# Reading the interface between a minibinder and an HxlR-type protein

A tryptophan sits on one helix of the target, an HTH hxlR-type domain-containing protein, beside a hydrophobic strip that leads to several acidic residues. Against this surface lies a 64-residue minibinder made of two helices and a connecting loop.

Target sequence: MQSHDCRAVSAILQRIGDKWSVLIIQRLGEGPRRFNEIKRIIGGISQRMLTLTLRNLERDGLVSRTVTPTVPPRVDYALTELGRDLLIPVSALGQWAIQHTPCIEAARARFDASEAAETPQQDRVSAG

Starting binder: DSSESKKELLEILNSIKNTFFDAVYKLLAKYENLSPDSADAILAIAELVWSSFEAEFKREYLGQ

This is the structural model for those sequences.
Amino acid sequence: MQSHDCRAVSAILQRIGDKWSVLIIQRLGEGPRRFNEIKRIIGGISQRMLTLTLRNLERDGLVSRTVTPTVPPRVDYALTELGRDLLIPVSALGQWAIQHTPCIEAARARFDASEAAETPQQDRVSAG
Amino acid sequence: DSSESKKELLEILNSIKNTFFDAVYKLLAKYENLSPDSADAILAIAELVWSSFEAEFKREYLGQ
């Protein structure tokens, strides 16, 4: 719809926002948090980016925002049921990789040993 | 041979991918009244999570 330059910039900004979305969802899996708690835990996210990302997550039904009418008002962010269900496969991904680590490291060791044994045939000077 | 070990690692990676996306698609099916925007957001997040995991896996275990 727009020029390819505008589209490329929009795609980059979208991917940055998606990165923060993943981190926010993961940290809210531990329980509800206030804005400044989320900002501190994630680190490296600007206040503007956190505001925009939380707004998008709320709009998409993954995060809920609750205002408690204290003085001053207290605002808490939490995962919705949908957000917690999304977190299940996201969280399991790391566990699946850990479960396969012995096989992965064994395959790497065989590769490294095989590569060292084969190198002299090709070139006697470029080892290194 | 080193090509056999790399092939084994890529098969493990593909198995993890299939399990992950099967779970994501089951999630989308569970919530039949999801708006298209919410479904698109979930898929965008899942694709980013997978692509980040895949890049880290390749860097850590395949030297890429």

Every structure and effect on binding here is computed, so each is a plausible estimate and none is a measurement.

At the start, binder Ile16 touches that tryptophan, Trp96. Binder Phe20 covers the target's Pro89, Val90 and Leu93, while binder Lys30 and Tyr31 engage its Asp85. Each trial mutates the baseline, meaning the best binder so far, and only an improvement replaces it.

## Along helix 1 and into the loop

Q: In trial 1, would swapping the baseline for the I12L, N14F, A41I variant improve binding?

A: No, a large setback is predicted. Binder residue 12 shifts from the target's His100 to Trp96, Phe14 finds no steady partner, and Ile41 stays on target Asp60. Elsewhere, the binder loses a salt bridge to target Arg110, a hydrogen bond to the Asp60 backbone and a contact with Lys19. These losses may explain the result, but no single mutation can be blamed.

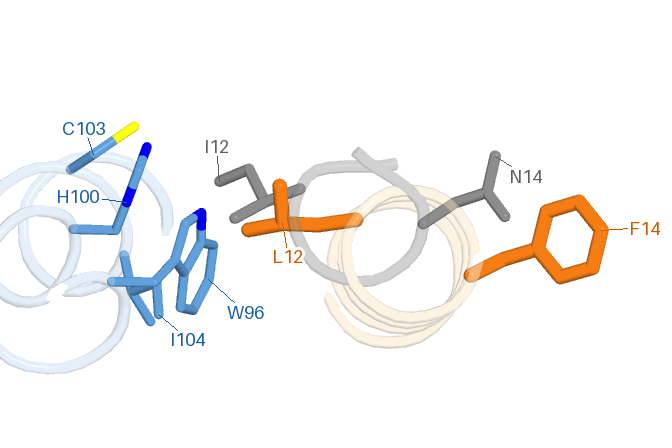
I12L and N14F near target Trp96 and His100, with old side chains gray, new ones orange and target residues blue. Only one of the repeated predictions is pictured each time, with dashes for its possible hydrogen bonds; only those that persist from model to model count as bonds in the text.

Q: In trial 2, do I12Y, F20L and Y61K disrupt association with the target?

A: Yes, modelled association is badly disrupted. Binder Leu20 keeps target Pro89 but no longer reaches Val90 or Leu93, and Tyr12 and Lys61 only graze the target. The salt bridge to target Arg110 also goes. Thinner packing at all three positions is a likely cause.

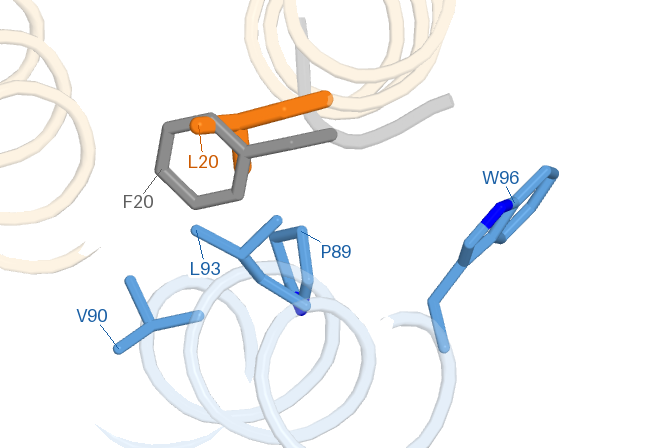
F20L beside target Pro89, Val90, Leu93 and Trp96.

Q: Does the trial 3 pair, Y31H and E60W, hurt binding?

A: Yes, predicted binding suffers. Binder His31 preserves the hydrogen bond to target Asp85, while Trp60 takes over target Ile104 from binder Leu9 and Tyr61. These exchanges do not clearly explain the decline.

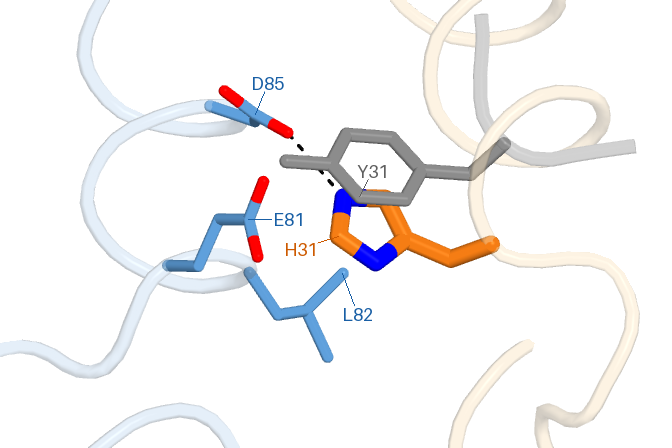
Y31H beside target Glu81, Leu82 and Asp85.

Q: How should trial 4, with L27I and Y61F, rank against the baseline?

A: Above it in predicted binding, so both mutations carry forward. Binder Ile27 keeps target Asp85 and trades Leu82 and Leu86 for Pro89. Binder Phe61 rests on target Ile104 as the tyrosine did. Isoleucine's branching may fit better beside the proline, or a ring without a hydroxyl may suit its nonpolar neighbor, but the trial cannot separate the two.

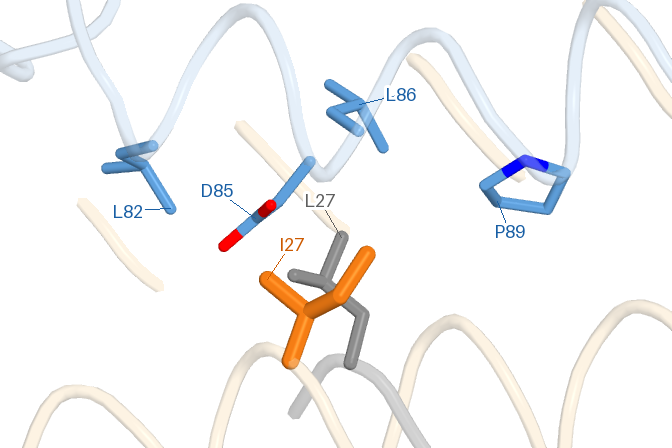
L27I among target Leu82, Asp85, Leu86 and Pro89.

## Around the target's valines and Trp96

Q: In trial 5, do V49A and E60D leave the target more firmly bound?

A: No, about as firmly in the prediction, so neither is kept. Binder Ala49 still reaches target Val22 and Val90, suggesting that a methyl group suffices there. Shortening binder Glu60 removes its salt bridge to target Arg108 with no evident net cost.

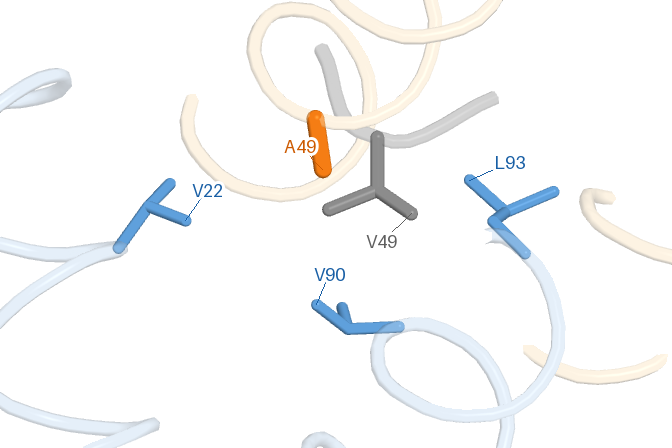
V49A facing target Val22, Val90 and Leu93.

Q: Is binding worse or better with L9R, I12E and V49A in trial 6?

A: Better, as computed, and all three join the baseline. Binder Glu12 lies against target Trp96, which Ile12 only brushed. Binder residue 9 still has no steady contact, and Ala49 keeps both target valines. More polar side chains may suit the edge of helix 1, though none of these mutations is tested alone.

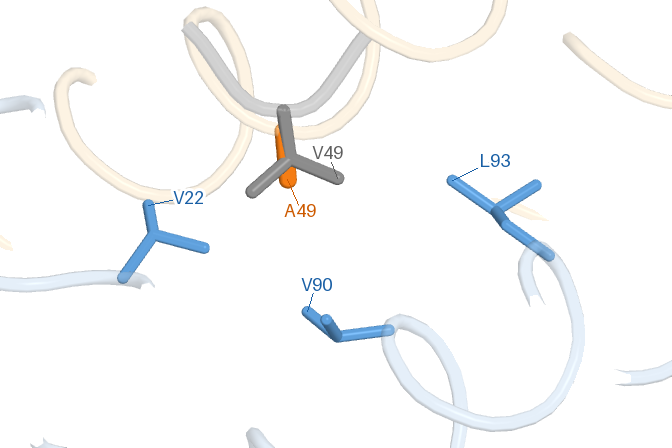
V49A with target Val22, Val90 and Leu93.

Q: Would adopting I16L and E60I in trial 7 improve on the baseline?

A: No, the predicted change is lateral, and the baseline stays. Binder Leu16 meets target Trp96 as isoleucine did, so either shape seems acceptable. Binder residue 60 loses its contact with target Ile104, again with little apparent consequence.

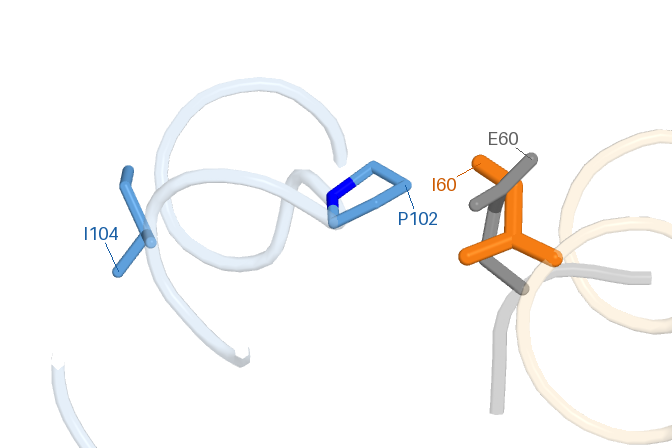
E60I near target Pro102 and Ile104.

## The hydrophobic strip and its acidic rim

Q: In trial 8, do E12K, Y31F and I42F disrupt association?

A: Yes, severely, according to the prediction. The variant has no reliable placement, so only the old contacts offer clues. Y31F removes the hydroxyl from a residue that hydrogen-bonds to target Asp85 and the Leu82 backbone. I42F may crowd target Leu62, Leu82 and Leu86, while E12K reverses a charge beside target Trp96.

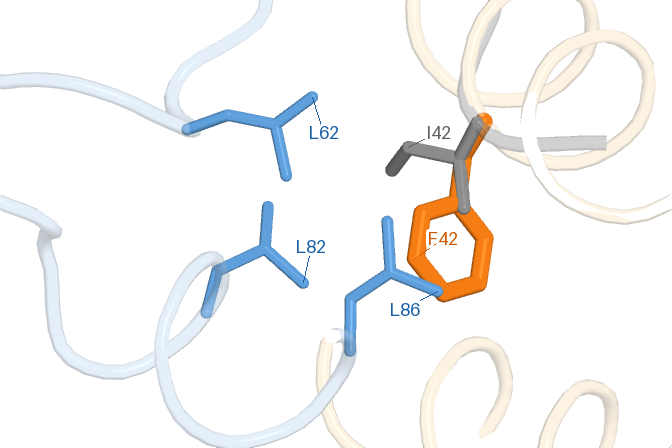
I42F laid onto the baseline pose, among target Leu62, Leu82 and Leu86.

Q: Is there a cost to binding from R9K, F20W and F57M in trial 9?

A: Yes, binding is expected to weaken. Binder Trp20 gains a hydrogen bond to the backbone of target Pro89, but both it and binder Ala49 lose target Val90. Binder Met57 keeps target Trp96 and adds Ala97 and Thr101, while binder Lys9 has no steady partner. Perhaps the larger ring sits poorly on the strip, despite the new contacts.

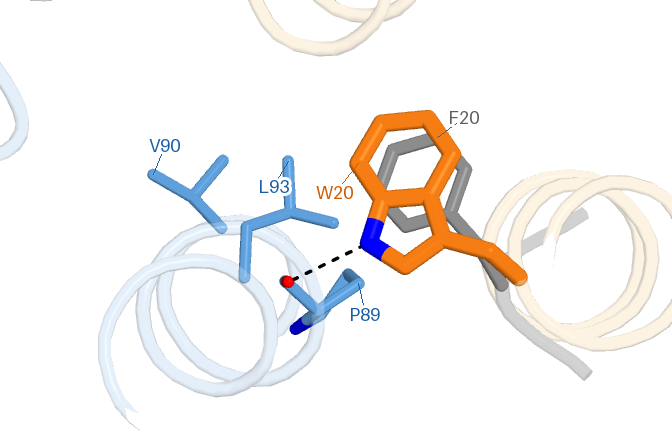
F20W against target Pro89, Val90 and Leu93.

Q: Where does trial 10, with A41K, I45V and A49G, rank against the baseline?

A: Far below it in modelled binding. Binder Val45 no longer reaches target Ser21 and Ile25, and Gly49 loses target Val22 and Val90. Binder Lys41 touches target Asp60 without forming a salt bridge, and binder Ser38 loses its hydrogen bond there. This face of helix 2 has probably been trimmed too far.

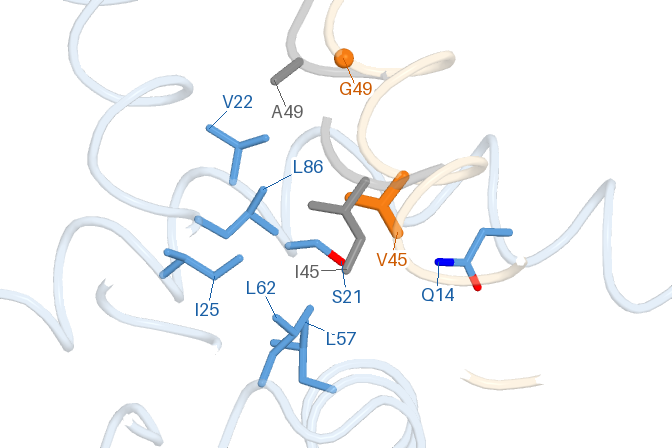
I45V and A49G near target Ser21, Val22, Ile25 and Leu86.

Q: Do Y31L and L34W, in trial 11, hold the target more firmly?

A: No, far less firmly by prediction, and the binder's position becomes uncertain. Leucine cannot reproduce the side-chain hydrogen bonding of binder Tyr31. Tryptophan also adds bulk where binder Leu34 only skimmed target Asp60 and Leu82. Either change could unsettle the loop.

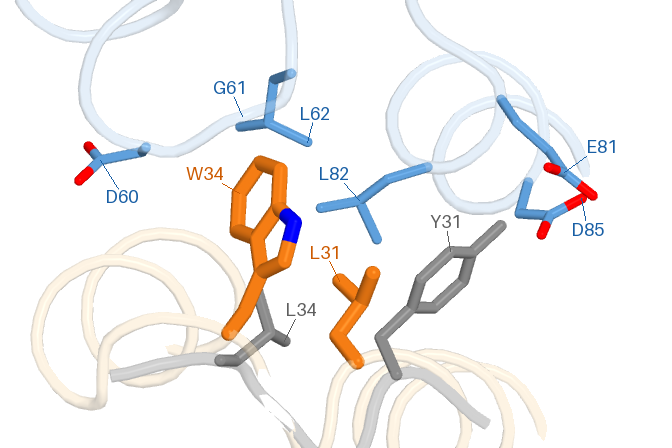
Y31L and L34W laid onto the baseline pose, near target Asp60, Leu82 and Asp85.

Q: In trial 12, is binding worse or better with Y31L and L48F?

A: Much worse, as modelled, again without a dependable complex. The shared Y31L casts suspicion on the loss of tyrosine. However, a phenyl ring at binder position 48 might also be awkward beside the target's charged Asp18 and Lys19.

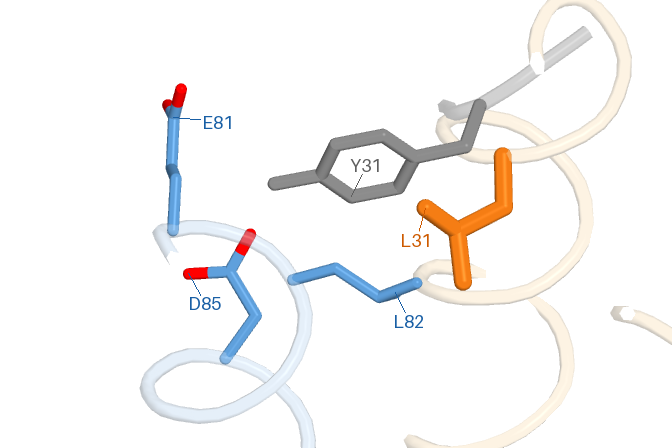
Y31L laid onto the baseline pose, beside target Glu81, Leu82 and Asp85.

## The two ends of the interface

Q: Would the K30Y, F61Y variant of trial 13 be an improvement?

A: No, it is a major predicted setback, with no trustworthy binding geometry. K30Y removes the charge that pairs with target Glu81 and Asp85. F61Y adds a hydroxyl near target Trp96 and Cys103. Since the starting binder accommodates Tyr61, the lost salt bridges seem the likelier cause.

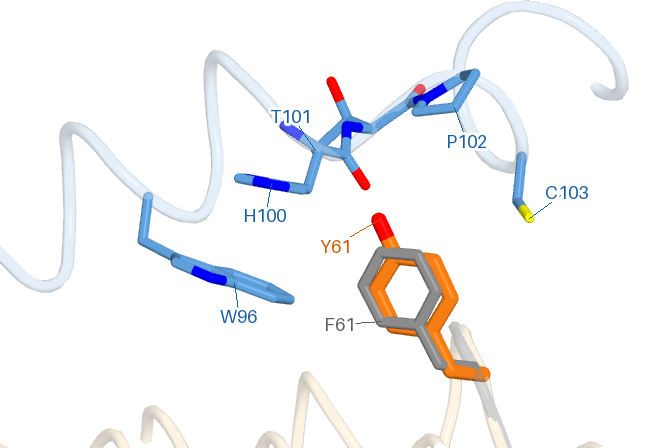
F61Y laid onto the baseline pose, near target Trp96, His100 and Cys103.

Q: In trial 14, is association disrupted by S38N, E56I and F57I?

A: Yes, computed association weakens. Binder Asn38 touches target Asp60 but lacks serine's hydrogen bond. Binder Ile56 has no steady contact, and Ile57 meets target Trp96 and Ala97. Losing the hydrogen bond or the aromatic ring beside the tryptophan could each contribute.

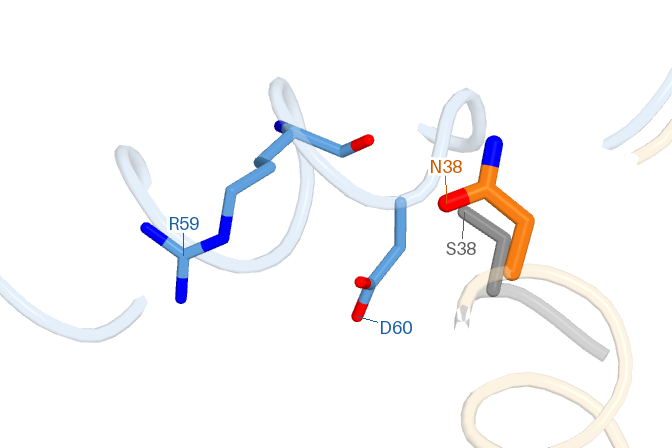
S38N beside target Arg59 and Asp60.

Q: Do K30R and F61H hurt binding in trial 15?

A: No, they are predicted to be essentially neutral and are not kept. Binder Arg30 retains the salt bridge to target Asp85, though not to Glu81. Binder His61 stays on target Trp96 and hydrogen-bonds to the backbone of His100. Charge may matter more than exact shape at binder position 30.

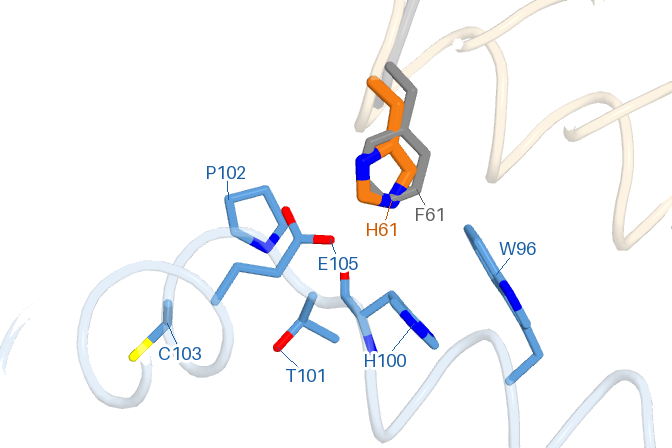
F61H near target Trp96, His100 and Cys103.

## The patches at target Pro89 and Asp18

Q: How does trial 16, with R9Q and F20I, rank against the baseline?

A: Far below it in predicted binding. Binder residue 9 has no steady contact before or after, while Ile20 keeps target Pro89 and Leu93 but misses Val90. Leucine and tryptophan miss the same valine, suggesting that the phenyl ring's reach and shape matter.

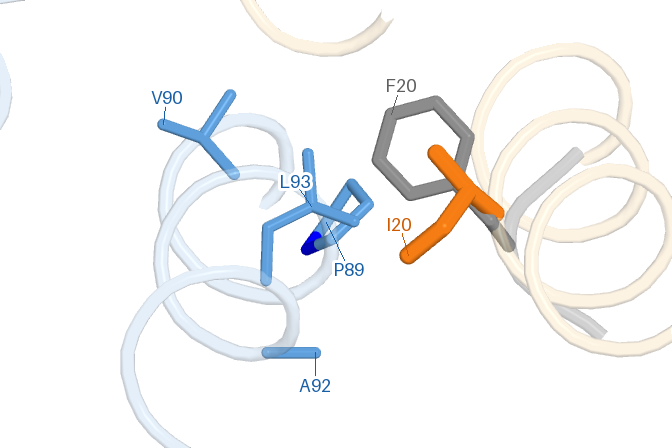
F20I against target Pro89, Val90, Ala92 and Leu93.

Q: In trial 17, is the target bound more firmly with F20Y and F61N?

A: No, about as firmly in the model, so the baseline stands. Binder Tyr20 spans target Pro89, Val90 and Leu93 just as phenylalanine does, which supports a preference for a single six-membered ring. Binder Asn61 hardly reaches target Trp96, so that position seems forgiving.

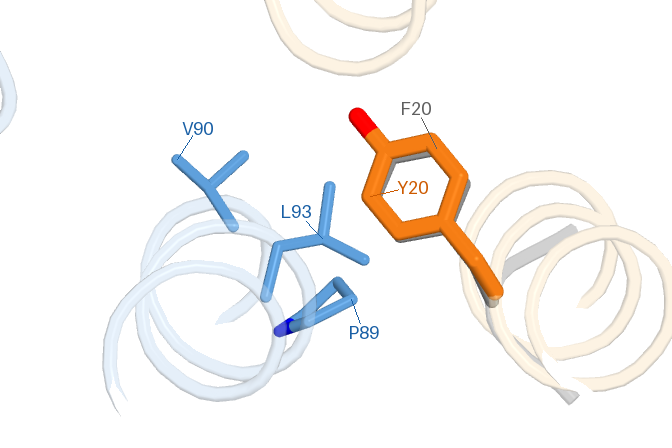
F20Y against target Pro89, Val90 and Leu93.

Q: Is binding worse or better with A44G and L48A in trial 18?

A: Better, by prediction, and both mutations are kept. Binder Ala48 retains leucine's contacts with target Asp18 and Lys19, and Gly44 comes just within reach of that aspartate. Less nonpolar bulk may let helix 2 settle against this charged patch, although the contacts change little and neither mutation is isolated.

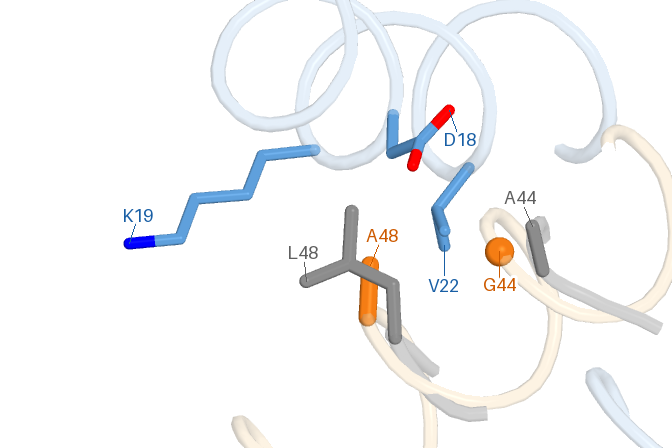
L48A and A44G near target Asp18, Lys19 and Val22.

## The whole interface

The best design is the trial 18 variant, carrying L9R, I12E, L27I, A44G, L48A, V49A and Y61F. Its predicted binding is far better than that of the starting binder, and its interface is modelled with confidence.

Final binder: DSSESKKERLEELNSIKNTFFDAVYKILAKYENLSPDSADAILGIAEAAWSSFEAEFKREFLGQ

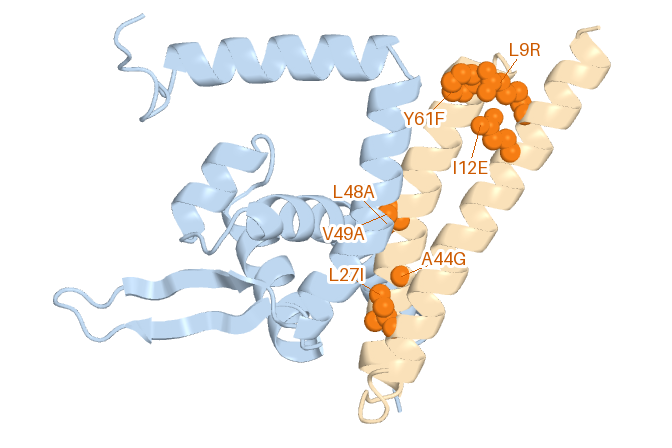
The final complex, with the target pale blue, the binder pale orange and side chains that differ from the start as orange spheres.

Because mutations always come in groups here, preferences at single positions are inferences. At the center, the predictions favor phenylalanine or tyrosine at binder position 20, spanning target Pro89, Val90 and Leu93. Hydrophobic packing continues on both sides, with binder Ile27 and Ile42 on target Leu86, and binder Ile16, Phe53, Phe57 and Phe61 around target Trp96.

At the acidic rim, they favor lysine or arginine at binder position 30 and tyrosine at 31 for target Asp85, plus serine at binder position 38 for target Asp60. Along helix 2, they favor isoleucine at 45 amid small residues: glycine at 44 and alanine at 48 and 49. Binder positions 60 and 61 allow more variety.

The predictions argue against aliphatic or oversized side chains at binder position 20, replacing Tyr31, removing the positive charge at 30, and shrinking 45 and 49 until they no longer reach the target.